The target is a PilT domain protein from Methanomicrobia. Its site is a mostly helical surface where aromatic side chains lie among charged ones.

Target sequence: MILLDTSCLIDFFRGSPEAYSCIKGRSYAVTAISCHEILAGVKRTKAKREEEFFRDFFKEVIVLEYTIEAAEESSSVSASLAALGKPVNALDILIAGTAISEGIRDIHISQFKGSGLKNCIHF

Starting minibinder, 66 residues: MVEKIVKELKKKMKSMKEPLSAPYLLELLKIMEQLLEENPDVTEEEEKEVLREFFKAFNELRKKNQ

The two are predicted to dock like this:
Amino acid sequence: MILLDTSCLIDFFRGSPEAYSCIKGRSYAVTAISCHEILAGVKRTKAKREEEFFRDFFKEVIVLEYTIEAAEESSSVSASLAALGKPVNALDILIAGTAISEGIRDIHISQFKGSGLKNCIHF
Amino acid sequence: MVEKIVKELKKKMKSMKEPLSAPYLLELLKIMEQLLEENPDVTEEEEKEVLREFFKAFNELRKKNQ
């Protein structure tokens, strides 16, 4: 199973072969944090048809919740990145923590490429 | 071979009820994977071209929803 971050999910809908290759023939998941990011964007532009499209998509795929276990993991990631002086988008840290708490090893989070995170970064 | 697969996907896409929905996208992707498996001579680069042409057509039709 691979977890897709928000940017990978957006690239997938734009027809990126690279994004598609991450999920081809595999189980994949997204997070409620990515749902928030996408839906907030389409609600901001008042794109009602786009909002309905993505709501339907989120009903068809595995959407992982942000739990207390995810918060334990994401707080550790946040502290480690701060110690390294590496600024990373806060929501991407929450996504990473969610994936780690679920035991997902394959994570596509572009901002973590080269960050030194151990088991779960896939670019 | 790319043109044949893309034409078949476009034909299926146009037979679907508008507005094109996310479940329709997921169904079309399964059909595309089956067509690619049925044509093992398709190269990785040709597969990428099928993907690009498919998504271009799907997104154009989805955004024209009038």
């Amino acid at each position: 199973m691979i977890l897709l971050d928000t940017s990978c999910l957006i690239d997938f809908f734009r027809g990126s072969p690279e994004a598609y290759s991450c999920i081809k023939g595999r189980s994949y998941a997204v997070t409620a944090i990515s749902c928030h990011e996408i839906l907030a964007g389409v609600k901001r532009t008042k794109a009602k048809r786009e909002e309905e499209f993505f709501r339907d998509f989120f009903k068809e795929v595995i959407v992982l919740e942000y739990t207390i276990e995810a918060a334990e993991e994401s707080s550790s990631v946040s502290a480690s990145l701060a110690a390294l002086g590496k600024p990373v988008n806060a929501l991407d840290i929450l996504i990473a923590g969610t994936a780690i708490s679920e035991g997902i090893r394959d994570i596509h989070i572009s901002q973590f490429k080269g960050s030194g995170l151990k088991n779960c970064i896939h670019f | 071979m790319v043109e044949k697969i893309v034409k078949e996907l476009k034909k299926k896409m146009k037979s679907m009820k508008e507005p094109l929905s996310a479940p329709y996208l997921l169904e079309l992707l399964k059909i595309m994977e089956q067509l690619l498996e049925e044509n093992p001579d398709v190269t990785e680069e040709e597969e990428k071209e099928v993907l690009r042409e498919f998504f271009k057509a799907f997104n154009e039709l989805r955004k024209k929803n009038q």

The binder meets the site with helices 2 and 3, covering target Phe12, Phe13, Tyr20 and Phe53 and forming salt bridges to target Lys24 and Glu50. Every structure and effect on binding here comes from computation, not experiment. Each round mutates the running best, and only a predicted improvement is carried forward.

## Round 1: F55H

Against the target, F55H is predicted to make a far worse binder. Binder Phe55, in helix 3, rests against target Phe12, Phe13 and Gly15, whereas the histidine variant cannot be placed reliably. A polar ring probably suits this hydrophobic patch poorly.

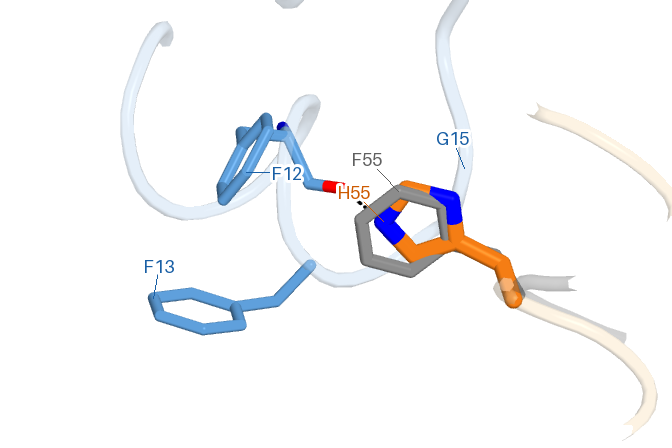
F55H beside target Phe12, Phe13 and Gly15, with the old side chain gray, the new one orange and target residues blue. The close-ups each come from a single predicted structure, whose polar contacts are dashed; some don't hold up in repeat predictions, and the text doesn't count them.

## Round 2: L51F

L51F appears to improve modelled binding. In helix 3, binder Leu51 touches target Pro17 and Tyr20; phenylalanine keeps Tyr20 and trades Pro17 for Phe12, Gly15 and Ser16. Target Tyr20 also changes partners, leaving binder Met32 and Glu33 for Lys48 and a hydrogen bond with Glu47. The larger ring plausibly fills the space between the target's aromatics better. L51F is carried forward.

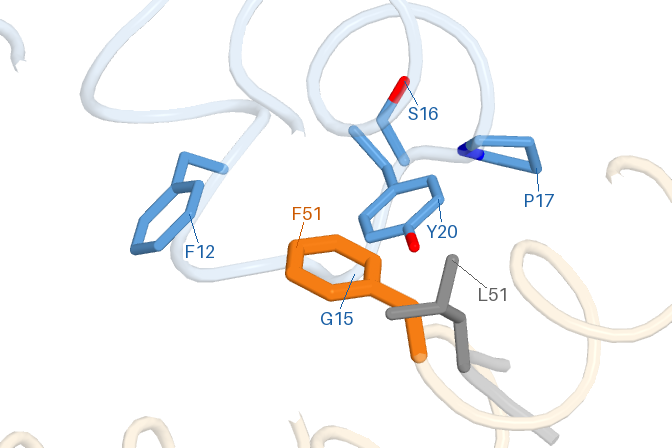
L51F among target Phe12, Gly15, Ser16, Pro17 and Tyr20.

## Round 3: L20F

The predicted interaction of the L20F variant loses strength against the running best. Binder position 20 lies in a loop and only grazes target Phe53 with either side chain, so the contacts do not explain the loss.

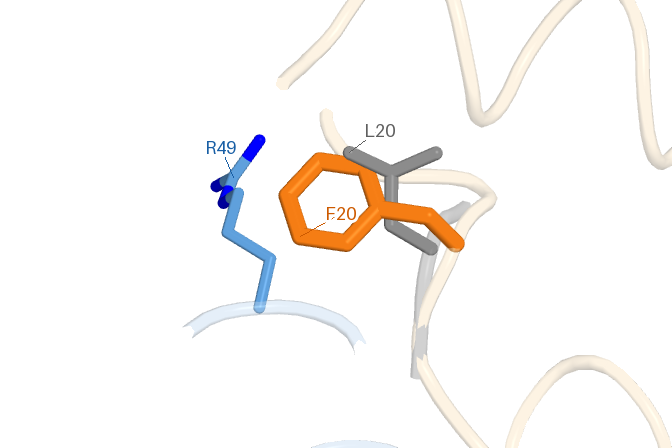
L20F near target Arg49.

## Round 4: R62K

R62K makes for a much worse predicted binder. Binder Arg62, in helix 3, pairs with target Glu50 and lies against target Phe53. Lysine keeps the salt bridge but loses the ring contact, and binder Glu47 loses its hydrogen bond to target Tyr20. Charge alone seems insufficient here: arginine's flat guanidinium group may suit an aromatic neighbour better than lysine's amine.

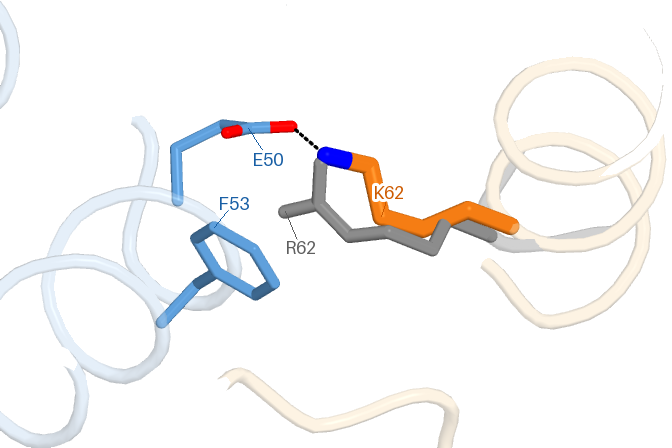
R62K with target Glu50 and Phe53.

## Round 5: F58V

F58V appears to impair computed binding severely. Binder Phe58, in helix 3, leans on target Phe53, while valine makes no lasting target contact. The hydrogen bond from binder Asn59 to the backbone of target Phe13 also disappears. Valine is probably too short, and contacts gained around target Pro17 and Tyr20 do not compensate.

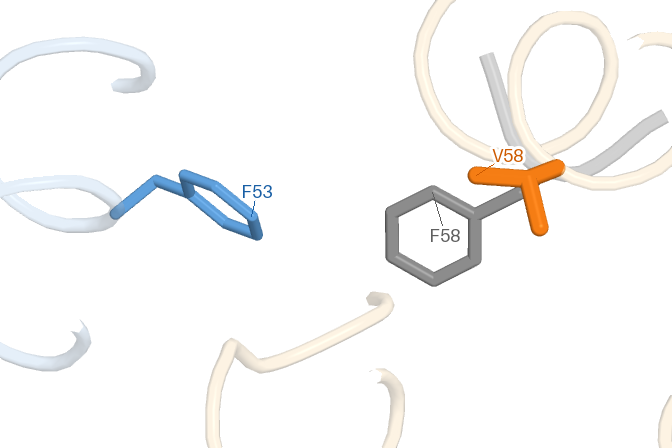
F58V beside target Phe53.

## Round 6: L25P

The modelled interaction of the L25P variant is far weaker than that of the running best. Binder Leu25 contacts target Phe13 from helix 2, and with proline no dependable complex emerges. Lacking a backbone amide hydrogen, proline likely distorts the helix as well as removing leucine's hydrophobic reach.

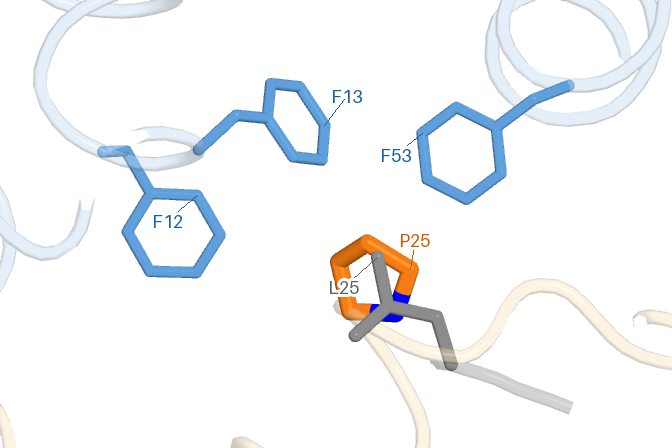
L25P near target Phe12, Phe13 and Phe53.

## Round 7: K7E/L29I/F51L

K7E/L29I/F51L is expected to make a worse binder. Binder position 7, in helix 1, stays off the interface, and Ile29 in helix 2 keeps leucine's contact with target Phe12. Restoring binder Leu51 gives up its ring's contacts with target Phe12, Gly15 and Ser16 and returns target Tyr20 to its original partners. Given round 2, this reversal is the likely cause.

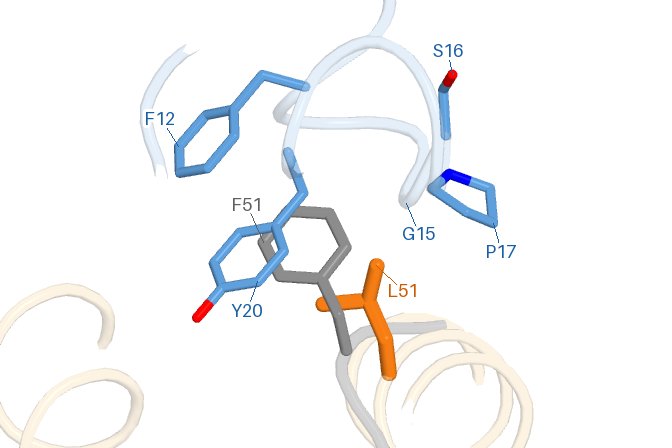
F51L among target Phe12, Gly15, Ser16, Pro17 and Tyr20.

## Round 8: L25F/L26F/L29V

L25F/L26F/L29V appears to impair predicted binding greatly. These leucines line binder helix 2: Leu25 meets target Phe13, Leu26 meets target Phe57 and Glu60, and Leu29 meets target Phe12. The variant's position on the target is uncertain. The added rings may crowd this face while valine leaves a gap, but their effects cannot be separated.

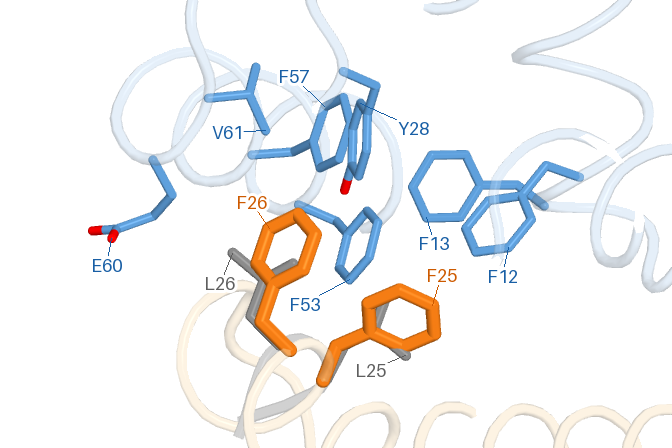
L25F and L26F facing target residues including Phe13, Phe57 and Glu60.

## Round 9: L20Q/F55L/R62V

The computed interaction of L20Q/F55L/R62V loses strength against the running best. Binder Gln20 brushes target Arg49 instead of Phe53, and binder Leu55 keeps target Phe13 and Gly15 but loses Phe12. Binder Val62 holds neither target Glu50 nor Phe53. Round 4 makes the missing arginine a plausible cause, though it is not isolated here.

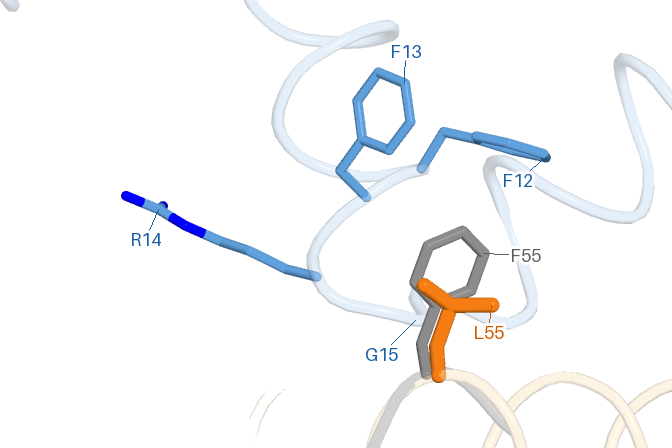
F55L beside target Phe12, Phe13, Arg14 and Gly15.

## Round 10: L29M/E47D

Against the target, L29M/E47D makes for a worse predicted binder. Binder Met29 still touches target Phe12. In binder helix 3, Asp47 retains the hydrogen bond to target Tyr20 and the salt bridge to target Lys24, but now nestles against Lys24 rather than Tyr20. Binder Lys48 leaves that tyrosine too, so thinner coverage of its ring may contribute.

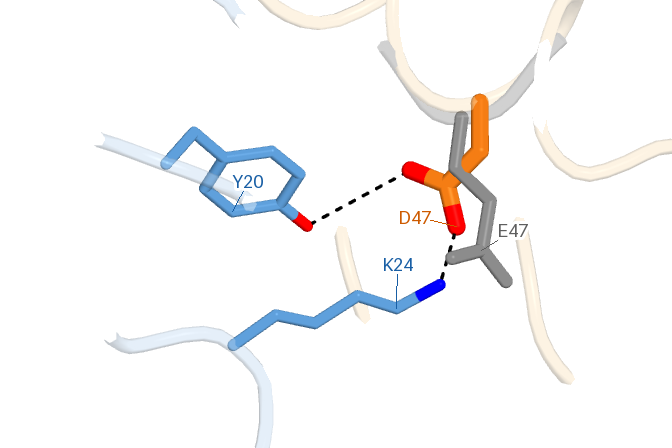
E47D with target Tyr20 and Lys24.

## Round 11: K48G/F55V/K63A

K48G/F55V/K63A appears to improve computed binding. Each mutation shrinks a side chain in binder helix 3. Gly48 only skims target Pro17, where lysine covered Pro17 and Tyr20. Val55 keeps target Gly15 and exchanges Phe12 and Phe13 for Arg14. Ala63 grazes target Arg49, where lysine had no stable contact.

Elsewhere, binder Met32 replaces Glu47 against target Tyr20, and binder Arg52 reaches target Pro17. Less bulk may let the helix settle differently, though no single mutation can be credited. All three are carried forward.

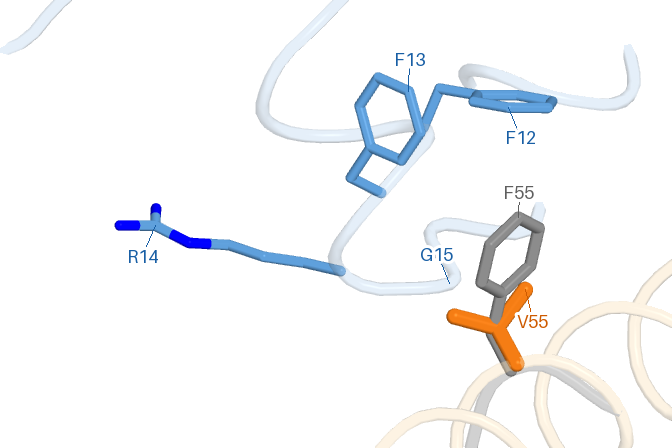
F55V beside target Phe12, Phe13, Arg14 and Gly15.

## Round 12: L26I/F51L/R62N

The predicted interaction of L26I/F51L/R62N falls far below the running best, with no trustworthy bound arrangement. The mutations replace binder Leu26 at target Phe57 and Glu60, binder Phe51 at target Phe12 and Tyr20, and binder Arg62 at target Arg49, Glu50 and Phe53. Earlier rounds cast suspicion on the last two changes, although branching near the backbone in isoleucine could also matter.

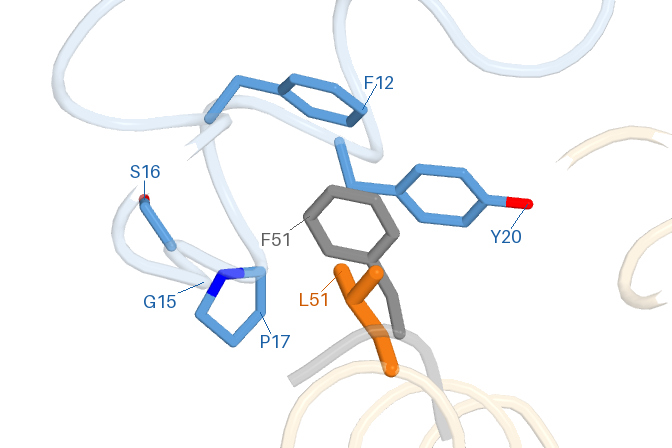
F51L with target Phe12, Gly15, Ser16, Pro17 and Tyr20.

## Round 13: G48Q/N65I

G48Q/N65I is modelled as a worse binder. Where glycine hardly reaches target Pro17, binder Gln48 rests on it and hydrogen-bonds to target Ser21. At the end of helix 3, binder Ile65 turns a glancing contact with target Arg49 into a backbone hydrogen bond. These added contacts leave the decline unexplained.

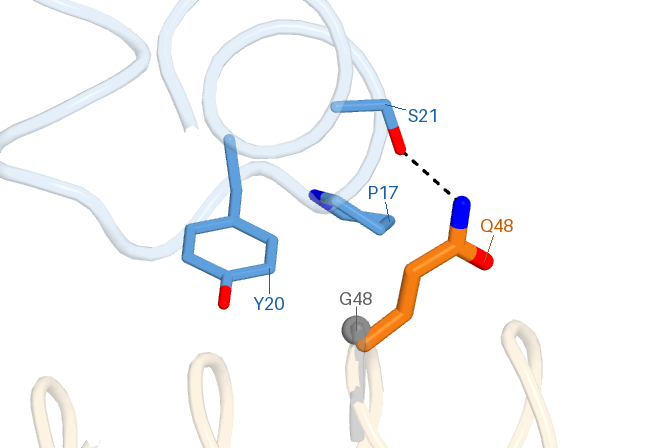
G48Q near target Pro17, Tyr20 and Ser21.

## Round 14: Y24N/N65E

Y24N/N65E appears to improve predicted binding. Binder position 24, in helix 2, has no persistent target contact before or after. Binder Glu65 forms a salt bridge with target Arg49, which asparagine only brushes, and binder Leu29 gains target Tyr20. The new charge pair is the likeliest explanation, though neither mutation is tested alone. Both are carried forward.

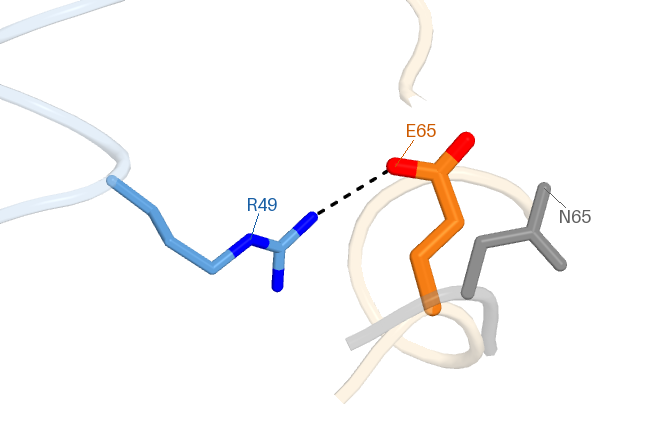
N65E beside target Arg49.

## Round 15: E38Q/E44D/K56E

The modelled interaction of E38Q/E44D/K56E roughly keeps the strength of the running best. Binder positions 38 and 56, in helices 2 and 3, remain without target partners. Binder Asp44, in helix 3, turns a faint contact with target Lys24 into a salt bridge, which may add little because binder Glu47 already pairs with that lysine.

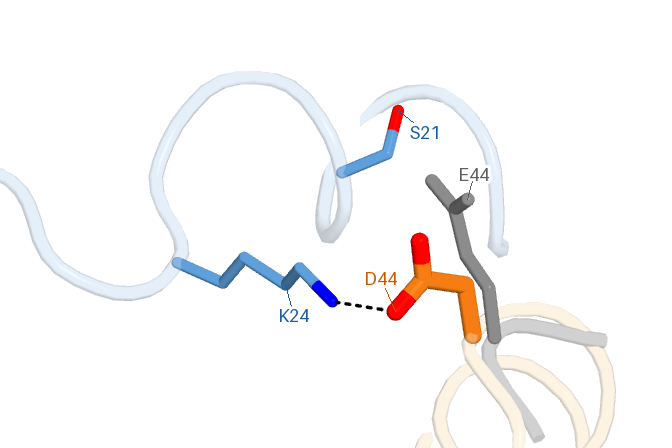
E44D near target Ser21 and Lys24.

## Round 16: S21T

S21T makes for an essentially unchanged binder in the prediction. This binder loop position only skims target Phe53 as either serine or threonine, so the extra methyl group seems to find nothing to hold.

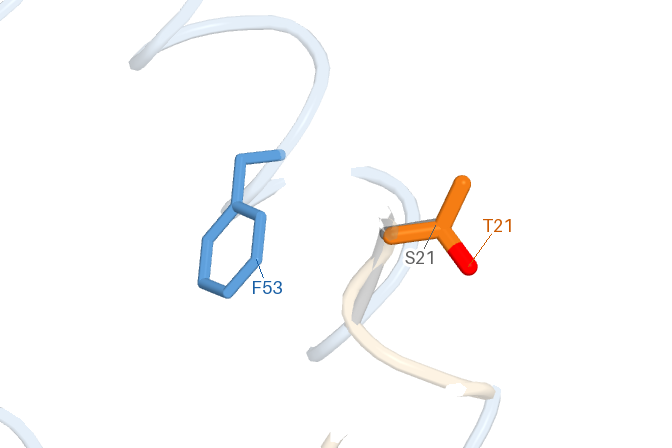
S21T near target Phe53.

## Round 17: L25M/F58I

L25M/F58I appears to impair modelled binding sharply. Binder Met25 shifts from target Phe13 to Phe53, while binder Ile58 loses Phe53. Binder Asn59 also loses its hydrogen bond to target Phe13, and binder Arg62 its salt bridge to target Glu50. The resemblance to round 5 suggests that position 58 needs its ring, though methionine may share the blame.

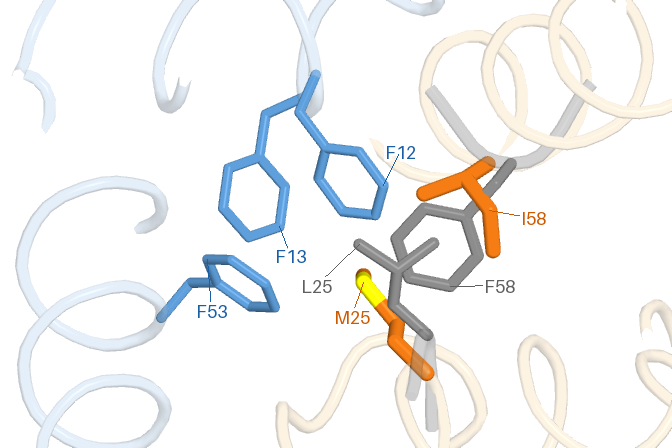
L25M and F58I with target Phe12, Phe13 and Phe53.

## Round 18: P23K

The computed interaction of the P23K variant stays about as strong as the running best. Early in binder helix 2, both proline and lysine lie against target Glu60. Despite the opposite charges, no salt bridge forms, which may explain the lack of gain.

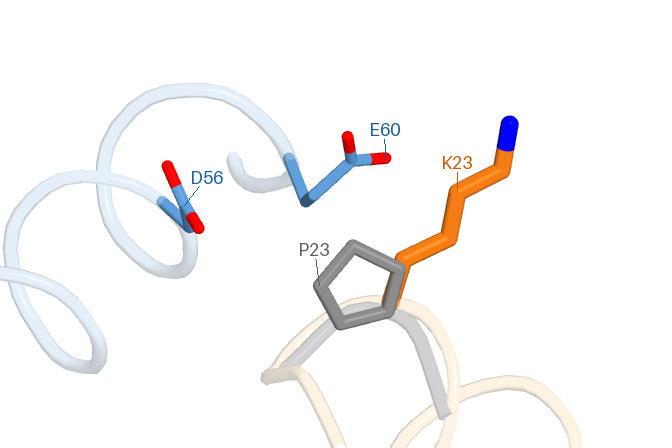
P23K near target Asp56 and Glu60.

## Round 19: K14L

K14L is predicted to leave binding about unchanged. Binder position 14 lies in helix 1 and engages the target with neither side chain, so losing its charge probably matters little to the interface.

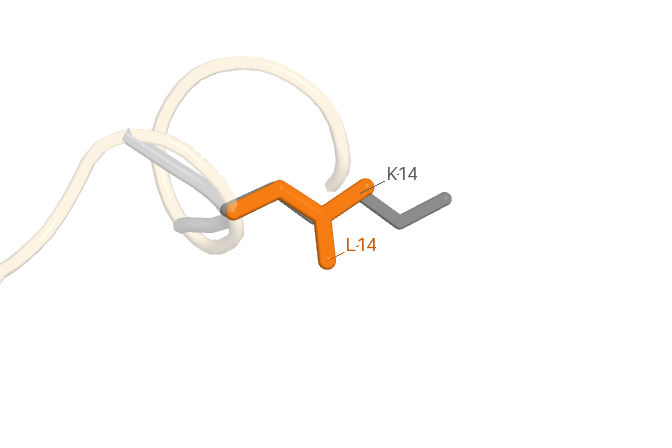
K14L, with no target residue close enough to be drawn.

## What this target wants

The overall best is the round 14 design, Y24N/K48G/L51F/F55V/K63A/N65E relative to the start. It is predicted to bind far better than the starting design, with a confidently modelled interface.

Final sequence: MVEKIVKELKKKMKSMKEPLSAPNLLELLKIMEQLLEENPDVTEEEEGEVFREFVKAFNELRAKEQ

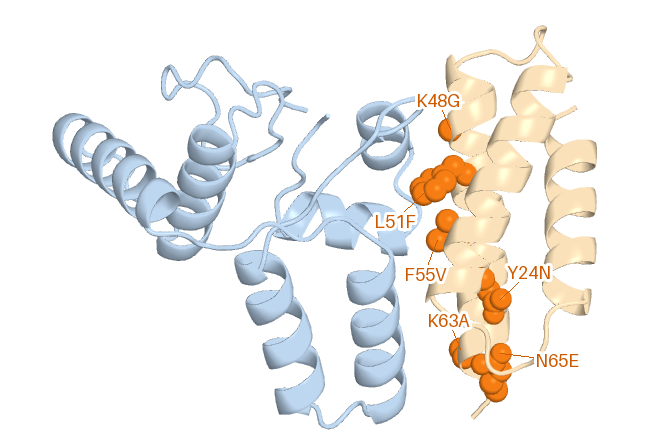
The final complex, with the target pale blue, the binder pale orange and side chains that differ from the start as orange spheres.

The predictions favor a hydrophobic core with aromatic anchors on binder helix 3: Phe51 against target Phe12 and Tyr20, and Phe58 against target Phe53. Binder position 55 seems to need a nonpolar side chain but not a ring, since valine serves alongside K48G and K63A. On helix 2, they favor keeping binder Leu25, Leu26 and Leu29 against target Phe13, Phe57 and Phe12, respectively.

Around this core, the favored design uses binder Arg62 to engage both target Glu50 and Phe53, and binder Asn59 to hydrogen-bond to the backbone of target Phe13. Binder Glu47 and Glu65 pair with target Lys24 and Arg49.

In the binder, the predictions disfavor histidine at 55, smaller branched residues at 58, proline at 25, phenylalanine at 20, and replacing Arg62, even with lysine. Extra polar contacts at the rim do not by themselves ensure stronger predicted binding.